# Mutating an antibody Fv against a Tindallia BMC domain-containing protein

The target is a BMC domain-containing protein from Tindallia: MSGALGMIEAIGLTSAMTAVDAACKAADIQMVGHEKVIGAGAAITITVYFTGEVAAVQSGVDAGVKAAEVSGRVLSHRVIPRPDEDVMKKLIAVKKETKKTRLKDPKGPEKEAKS

The starting Fv, with heavy (HC) and light (LC) chains each numbered sequentially: VH: EVQLVESGGGLVQPGGSLRLSCAASGFTVSDDGMHWVRQAPGKGLEWVASIFPDYGKIYYADSVKGRFTISADTSKNTAYLQMNSLRAEDTAVYYCARSEIDDDDIIGMDYWGQGTLVTVSS VL: DIQMTQSPSSLSASVGDRVTITCRASQSVYQLLAWYQQKPGKAPKLLIYSGSNLYSGVPSRFSGSRSGTDFTLTISSLQPEDFATYYCQQDSPDSVTFGQGTKVEIK

The predicted pose of the binder on its target:
Amino acid sequence: MSGALGMIEAIGLTSAMTAVDAACKAADIQMVGHEKVIGAGAAITITVYFTGEVAAVQSGVDAGVKAAEVSGRVLSHRVIPRPDEDVMKKLIAVKKETKKTRLKDPKGPEKEAKS
Amino acid sequence: EVQLVESGGGLVQPGGSLRLSCAASGFTVSDDGMHWVRQAPGKGLEWVASIFPDYGKIYYADSVKGRFTISADTSKNTAYLQMNSLRAEDTAVYYCARSEIDDDDIIGMDYWGQGTLVTVSS
Amino acid sequence: DIQMTQSPSSLSASVGDRVTITCRASQSVYQLLAWYQQKPGKAPKLLIYSGSNLYSGVPSRFSGSRSGTDFTLTISSLQPEDFATYYCQQDSPDSVTFGQGTKVEIK
């Protein structure tokens, strides 16, 4: 639980997962959690969280943002070099509570997901 | 098929209360977003409130905050709008609408009811 | 604090005309825009979602596009059933905003 905390907030699951994939490939960092929030117009936003050494987290967040920003759906990003220990504990607790992923069928070309 | 049926509209005096209902069929209200959108006579659309039951999220327009309450009863597959302290400017046709929740797309309000008229007048 | 400007407020056109309606957001937003059609005495109908996706059952003469903060609804060849009022919709995290509407009338 030592090290920096990185975060990337994006609209939609695909943009968030693109950010995670690029960030983890670019630097020696670990994804430690995510949060999923729905806005008033039904848009899903996902924040993904990373830990590692400060330089690695910064490099990873930069790469993740760059990869996901192609879609124009990155809302925010941040690196906290020395996060409070209680902040880190809360992120781990959130990860445990979101073990099961409720994923509705993706919007495909045929729109078969709900029929 | 998806259907939404509003009821509970009528004539009410300023300061009065009404409760609107939106009975849904063809989908489960708790799975999606439910919205109230109103339209004053001869005017455009105005969003009023949204509820996302599975997410525990509720949102209100500033113009109705503190006076209106959106809710949903999953056992009846019905959304509600409790309107208190009604004003003349609340006079409108009130539509309920549904949004399908998608992990990537914002689909918008893809199904609408027929609307119910609320008239606030002395 | 996002504001929407829909233009024009009305237009007159003939059957077969190409019609363009624009919604402009006051600042860059990441949320995608929807377009609705409403005929008198009827509920709105969804035409376009996520900026450019054609909703199921909507004729292909309708299209949506984006350039920066400008979102455009285009009707490539206006039909008699297309005379209606059109609204755009945009969201913030905690609110939904409709444009003021564009009435498309027969010339």
């Amino acid at each position: 639980m030592s090290g920096a905390l990185g975060m990337i907030e994006a609209i939609g699951l695909t943009s968030a997962m693109t950010a995670v994939d690029a960030a983890c490939k670019a630097a020696d960092i670990q994804m430690v959690g995510h949060e999923k929030v729905i806005g008033a117009g039904a848009a899903i936003t996902i924040t993904v969280y990373f830990t590692g050494e400060v330089a690695a987290v910064q490099s990873g967040v930069d790469a993740g943002v760059k990869a996901a920003e192609v879609s124009g759906r990155v809302l925010s990003h941040r690196v906290i070099p020395r996060p409070d220990e209680d902040v880190m504990k809360k992120l781990i607790a959130v990860k445990k509570e979101t073990k099961k992923t409720r994923l509705k069928d993706p919007k495909g070309p045929e729109k078969e997901a709900k029929s | 098929e998806v259907q939404l049926v509003e009821s509970g509209g009528g004539l009410v005096q300023p300061g009065g209360s009404l409760r609107l209902s939106c009975a849904a069929s063809g989908f489960t209200v708790s799975d999606d977003g439910m919205h109230w959108v109103r339209q004053a006579p001869g005017k455009g659309l105005e969003w009023v409130a949204s509820i996302f039951p599975d997410y525990g999220k509720i949102y209100y327009a500033d113009s109705v905050k503190g006076r209106f309450t959106i809710s949903a009863d999953t056992s009846k597959n019905t959304a509600y709008l409790q309107m208190n302290s009604l004003r003349a400017e609340d006079t409108a046709v009130y539509y309920c609408a549904r949004s399908e929740i998608d992990d990537d797309d914002i689909i918008g309000m893809d199904y609408w009811g027929q609307g119910t008229l609320v008239t606030v007048s002395s | 604090d996002i504001q929407m400007t829909q233009s024009p407020s009305s237009l007159s056109a003939s059957v077969g005309d190409r019609v363009t309606i624009t919604c402009r957001a006051s600042q860059s937003v990441y949320q995608l825009l929807a377009w609705y059609q409403q005929k008198p005495g009827k509920a709105p109908k969804l035409l376009i979602y996520s900026g450019s996706n054609l909703y199921s059952g909507v004729p292909s003469r309708f299209s949506g596009s984006r350039s920066g903060t400008d979102f455009t609804l285009t009707i490539s060849s206006l039909q008699p059933e297309d005379f209606a009022t059109y609204y755009c919709q945009q969201d913030s995290p905690d609110s939904v905003t409709f444009g003021q509407g564009t009435k498309v009338e027969i010339k």

Every structure and outcome here reflects how a prediction model sees the interface, and none is a laboratory measurement.

## Trial 1

HC K57N + LC S56G is predicted to be tolerated, without displacing the starting design as the parent sequence. In CDR-H2, asparagine rests against target I38 as lysine did, suggesting the charge is dispensable. LC G56 only grazes target G108 and P109.

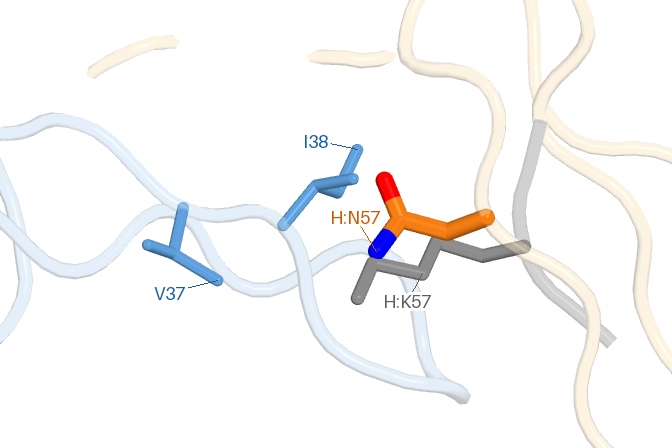
HC K57N beside target V37 and I38, with the old side chain gray, the new one orange and target residues blue. Only one of the repeated predictions is pictured each time, with dashes for its possible hydrogen bonds; the description keeps to bonds found in a majority of the models.

## Trial 2

HC F52T + HC D102R + HC I107Y + LC Y49D is less likely to bind, by the model, and is dropped. HC F52 covers target I38, G39, A40 and A42, whereas the smaller threonine reaches only I38. That lost nonpolar surface is a plausible cause, though HC R102 also newly meets target P106.

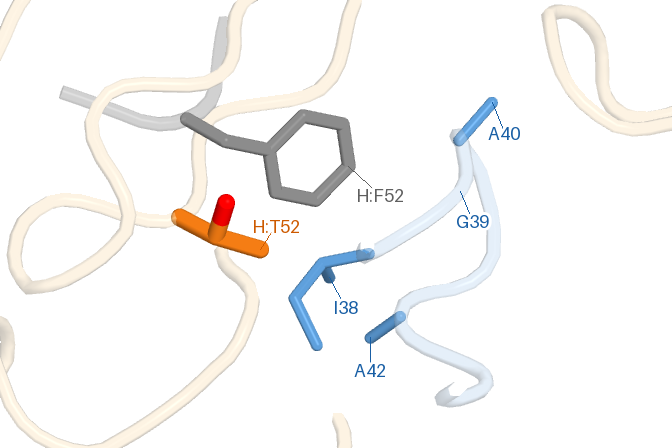
HC F52T with target I38, G39, A40 and A42.

## Trial 3

HC D103E + HC I107Y + LC D91H + LC P93R is predicted to be advantageous and becomes the parent sequence. In CDR-L3, LC R93 keeps proline's backbone hydrogen bond to target A40 and adds a salt bridge to E9, while LC H91 gains a hydrogen bond to the target G41 backbone. HC E103 retains its salt bridge to target K36 and adds nonpolar contact with L13. HC Y107 makes no lasting contact.

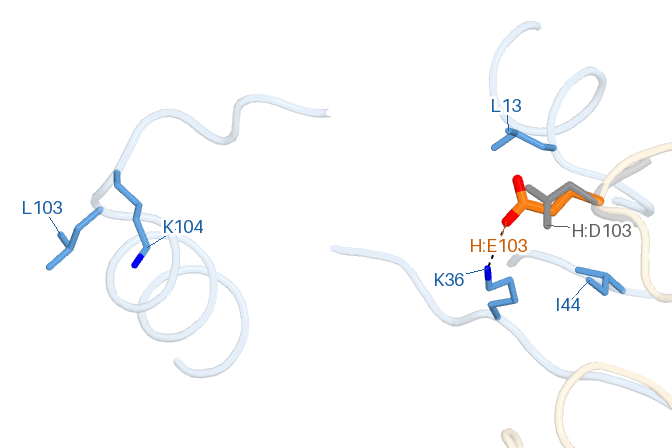
HC D103E with target L13, K36, I44, L103 and K104.

## Trial 4

The model finds HC F52H + HC P53I + LC Q31F + LC D94N far less likely to bind, so the parent sequence stands. The Fv docks differently, with none of the mutated residues holding the target. Putting polar histidine where HC F52 covered the target's I38–A42 stretch may contribute, but the rearrangement obscures individual effects.

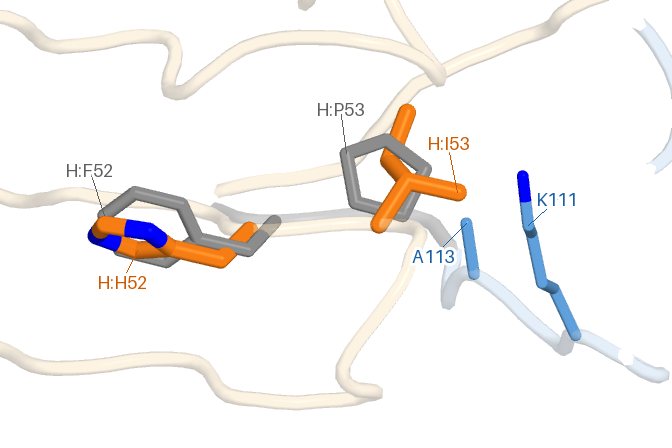
HC F52H + HC P53I near target K111 and A113, with the old binder overlaid on the new pose.

## Trial 5

LC Y30L + LC Q31Y is predicted to be damaging and is discarded. In CDR-L1, leucine still meets target I11 and L75. LC Y31 trades glutamine's hydrogen bond to the target S71 backbone for contact with I11 and R73. These contacts do not clearly explain the decline.

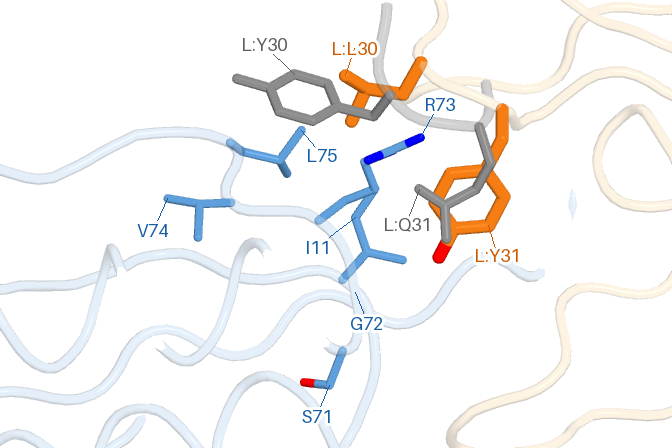
LC Y30L + LC Q31Y with target I11 and S71 through L75.

## Trial 6

HC D104M + LC L32I + LC R93Y + LC S95R is predicted to be severely damaging and is not kept. HC D104, in CDR-H3, hydrogen-bonds to the backbone of target L13 and T14, to the T14 side chain and to R73; methionine merely leans on L13. LC Y93 loses the salt bridge to target E9, and LC I32 loses A43. The missing polar contacts are likely culprits.

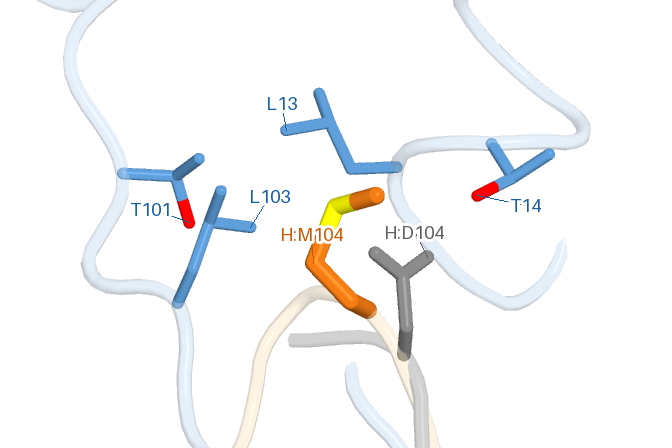
HC D104M with target L13, T14, T101 and L103, the old binder overlaid on the new pose.

## Trial 7

With LC Q31F + LC S92F, the Fv is more likely to bind, by the model, and both mutations join the parent sequence. LC F31 gives up the hydrogen bond to target S71 to lie against I11 and R73. LC F92 reaches target L75, which serine did not. The rings probably help by burying nonpolar surface, although tyrosine at LC 31 made similar contacts in unsuccessful trial 5.

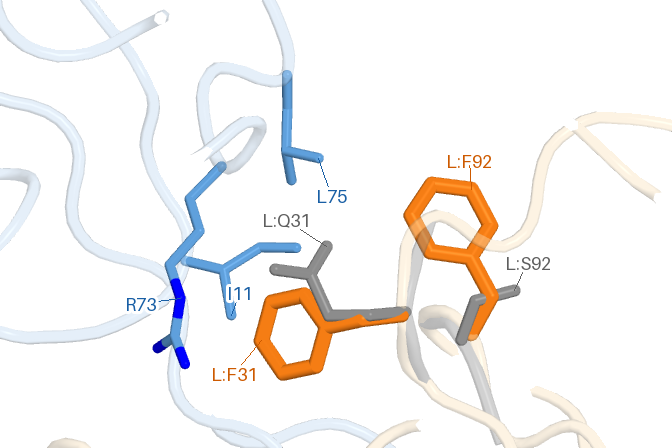
LC Q31F + LC S92F with target I11, R73 and L75, the old binder overlaid on the new pose.

## Trial 8

HC G26L + HC Y59H is predicted to be tolerated, leaving the parent sequence unchanged. Histidine reproduces tyrosine's hydrogen bond to the target I38 backbone and its contact with G39 and A40, so either polar ring seems adequate. HC 26 stays off the interface.

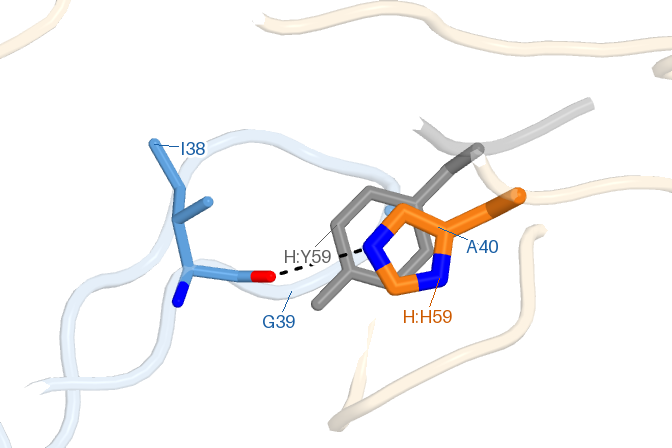
HC Y59H with target I38, G39 and A40.

## Trial 9

By the model, HC Y59G + LC V96R is much less likely to bind, and it is set aside. Glycine removes the ring and its hydrogen bond to target I38. LC R96 hydrogen-bonds to the target G41 backbone but abandons valine's contact with A40, and HC S50 loses its bond to A40 too. The fit around this target loop appears disrupted.

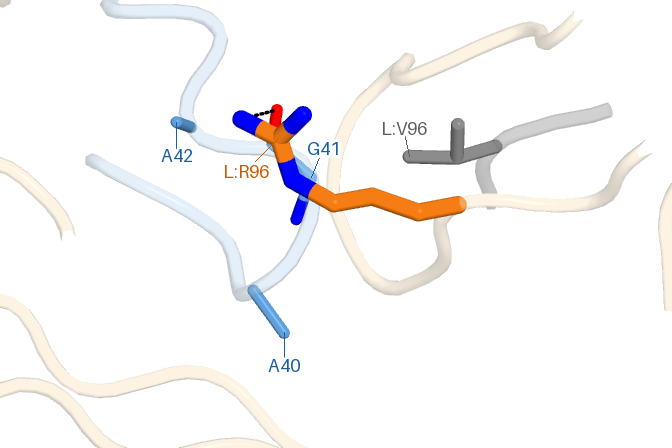
LC V96R with target A40, G41 and A42.

## Trial 10

The prediction for HC S50K + LC V96Y is strongly damaging, and neither mutation is retained. Both original residues touch target A40, and neither replacement engages the target. HC W47 also loses target A40, and HC F52 loses I38 and G39. The larger side chains probably crowd the loop out.

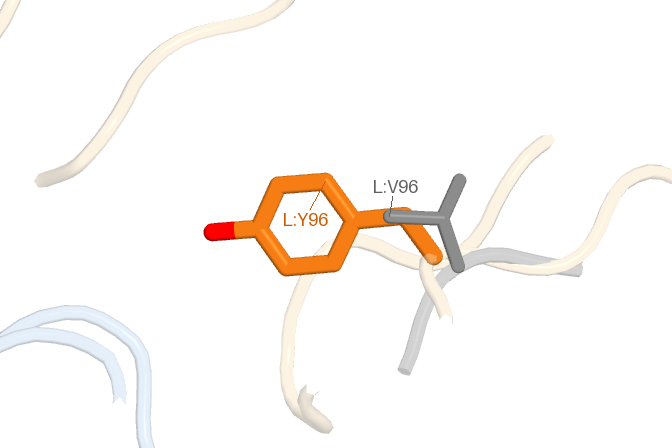
LC V96Y, the old binder overlaid on the new pose, with no target residue near enough to draw.

## Trial 11

HC F52L + HC D104E makes binding less likely, by the model, so the parent sequence stays. Leucine keeps target I38 and A42 but misses G39 and A40. Glutamate holds target T14 but loses the hydrogen bonds to L13 and R73. Both changes are conservative, suggesting that exact shape matters at one or both positions.

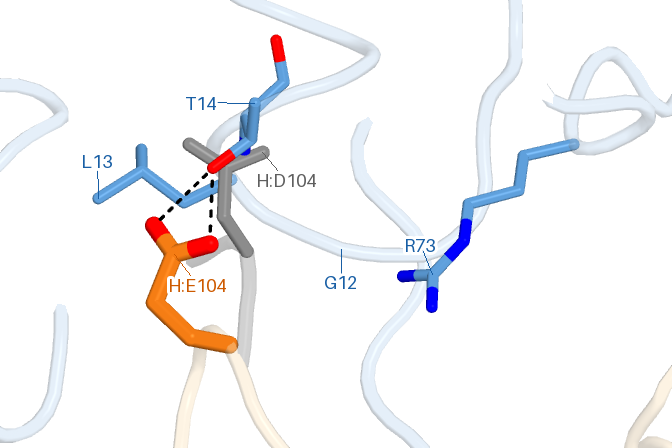
HC D104E with target G12, L13, T14 and R73.

## Trial 12

HC G26Y + HC S50F + HC S99Y + LC S95T is predicted to be highly damaging and is rejected. HC F50 touches target A40 and A42 but cannot make serine's hydrogen bond, and HC F52 loses G39, A40 and A42. HC Y99 gains a bond to the target G41 backbone. Bulk at HC 50 again looks suspect.

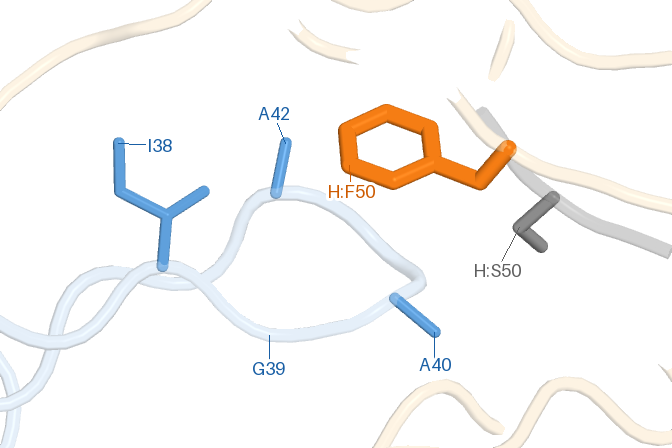
HC S50F with target I38, G39, A40 and A42.

## Trial 13

Reverting with HC E103D + LC H91D is predicted to be tolerated, though it is not adopted. HC D103 still holds target L13 and K36, while LC D91 touches G41 without histidine's hydrogen bond. By inference, trial 3 owed more to its other mutations, most plausibly LC P93R.

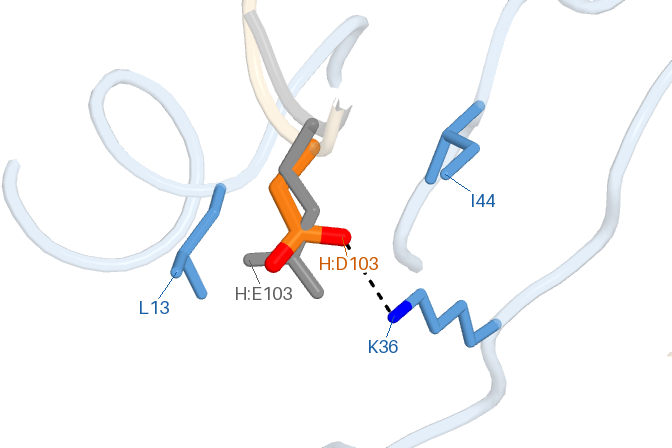
HC E103D with target L13, K36 and I44, the old binder overlaid on the new pose.

## Trial 14

LC D94F + LC V96H is about as likely to bind as the parent sequence, by the model, and does not replace it. LC H96 hydrogen-bonds to the target A40 backbone while HC S50 and HC W47 lose that residue, perhaps an even exchange. LC 94 only brushes target A40 either way.

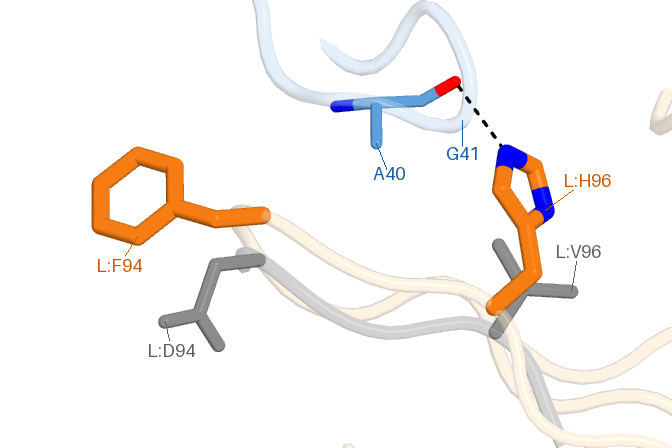
LC V96H + LC D94F with target A40 and G41.

## Trial 15

Predicted to be tolerated, HC S99F + LC Y30M leaves the parent sequence in place. HC F99 settles against target G41 and A42, which serine only skimmed. LC M30 keeps target I11 and L75 and adds R73, so a ring seems optional there.

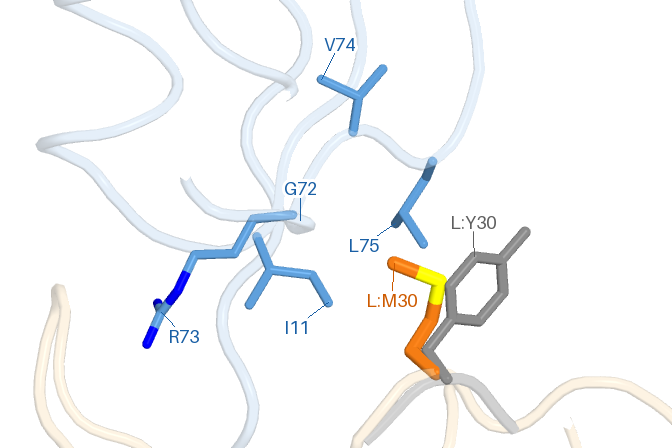
LC Y30M with target I11 and G72 through L75, the old binder overlaid on the new pose.

## Trial 16

HC S99E + HC I101L + HC D104R + LC R93F is far less likely to bind, by the model, and is abandoned. HC R104 loses aspartate's hydrogen bonds and brings positive charge near target R73. LC F93 forfeits the salt bridge to target E9. These losses echo trial 6 and probably outweigh the new contacts of HC E99 and HC L101 with target A42.

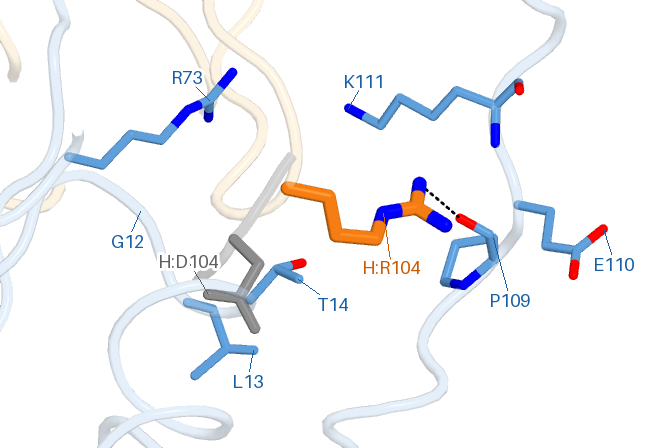
HC D104R with target G12, L13, T14, R73, P109, E110 and K111.

## Trial 17

HC I106P + LC H91I is predicted to be advantageous and gives the new parent sequence. Proline keeps the contact with target A43, isoleucine meets G41 without histidine's hydrogen bond, and HC D105 regains its starting salt bridge to target R73. Proline may stiffen CDR-H3 and isoleucine may fit better, but their effects cannot be separated.

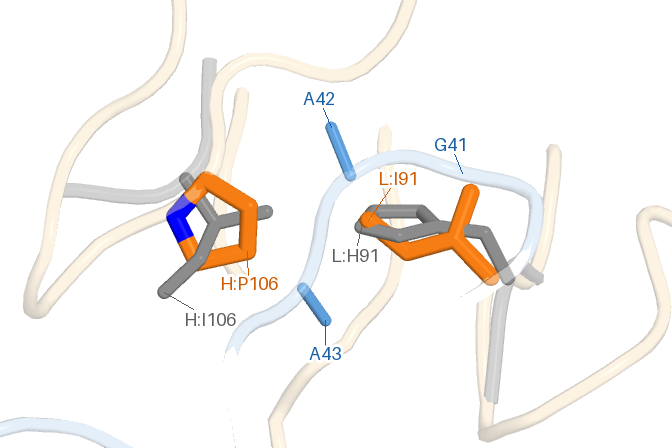
HC I106P + LC H91I with target G41, A42 and A43, the old binder overlaid on the new pose.

## What this target wants

The best design comes from trial 17 and carries HC D103E + HC I106P + HC I107Y + LC Q31F + LC D91I + LC S92F + LC P93R. The model is confident in its interface and finds it far more likely to bind than the starting Fv.

Its sequence is: VH: EVQLVESGGGLVQPGGSLRLSCAASGFTVSDDGMHWVRQAPGKGLEWVASIFPDYGKIYYADSVKGRFTISADTSKNTAYLQMNSLRAEDTAVYYCARSEIDEDDPYGMDYWGQGTLVTVSS VL: DIQMTQSPSSLSASVGDRVTITCRASQSVYFLLAWYQQKPGKAPKLLIYSGSNLYSGVPSRFSGSRSGTDFTLTISSLQPEDFATYYCQQIFRDSVTFGQGTKVEIK

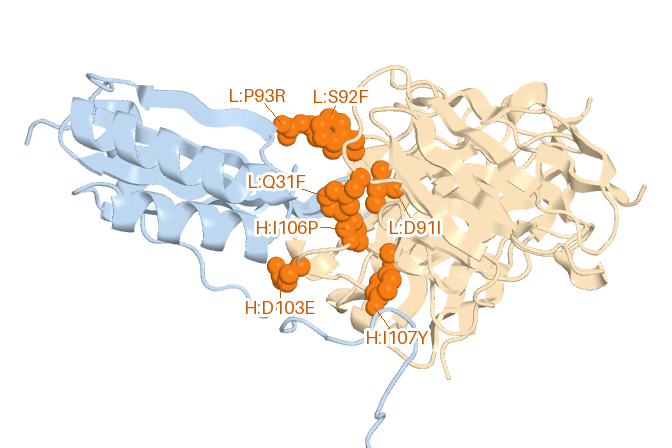
The final complex, target pale blue and binder pale orange, with side chains that differ from the start as orange spheres.

The predictions favor a close fit around target I38–A42: phenylalanine at HC 52, a hydrogen-bonding ring at HC 59, small serine at HC 50, and valine or histidine at LC 96. Across target I11, A43 and L75, they favor nonpolar coverage from LC 30–32, LC F92 and HC P106, with LC I91 beside G41.

The favored polar anchors are aspartate at HC 104 for target L13 and T14, acids at HC 103 and HC 105 for K36 and R73, and arginine at LC 93 for E9.

Although these mutations were never tested singly, the predictions argue against enlarging HC 50, stripping the ring from HC 59, putting arginine or tyrosine at LC 96, and replacing HC F52, HC D104 or LC R93.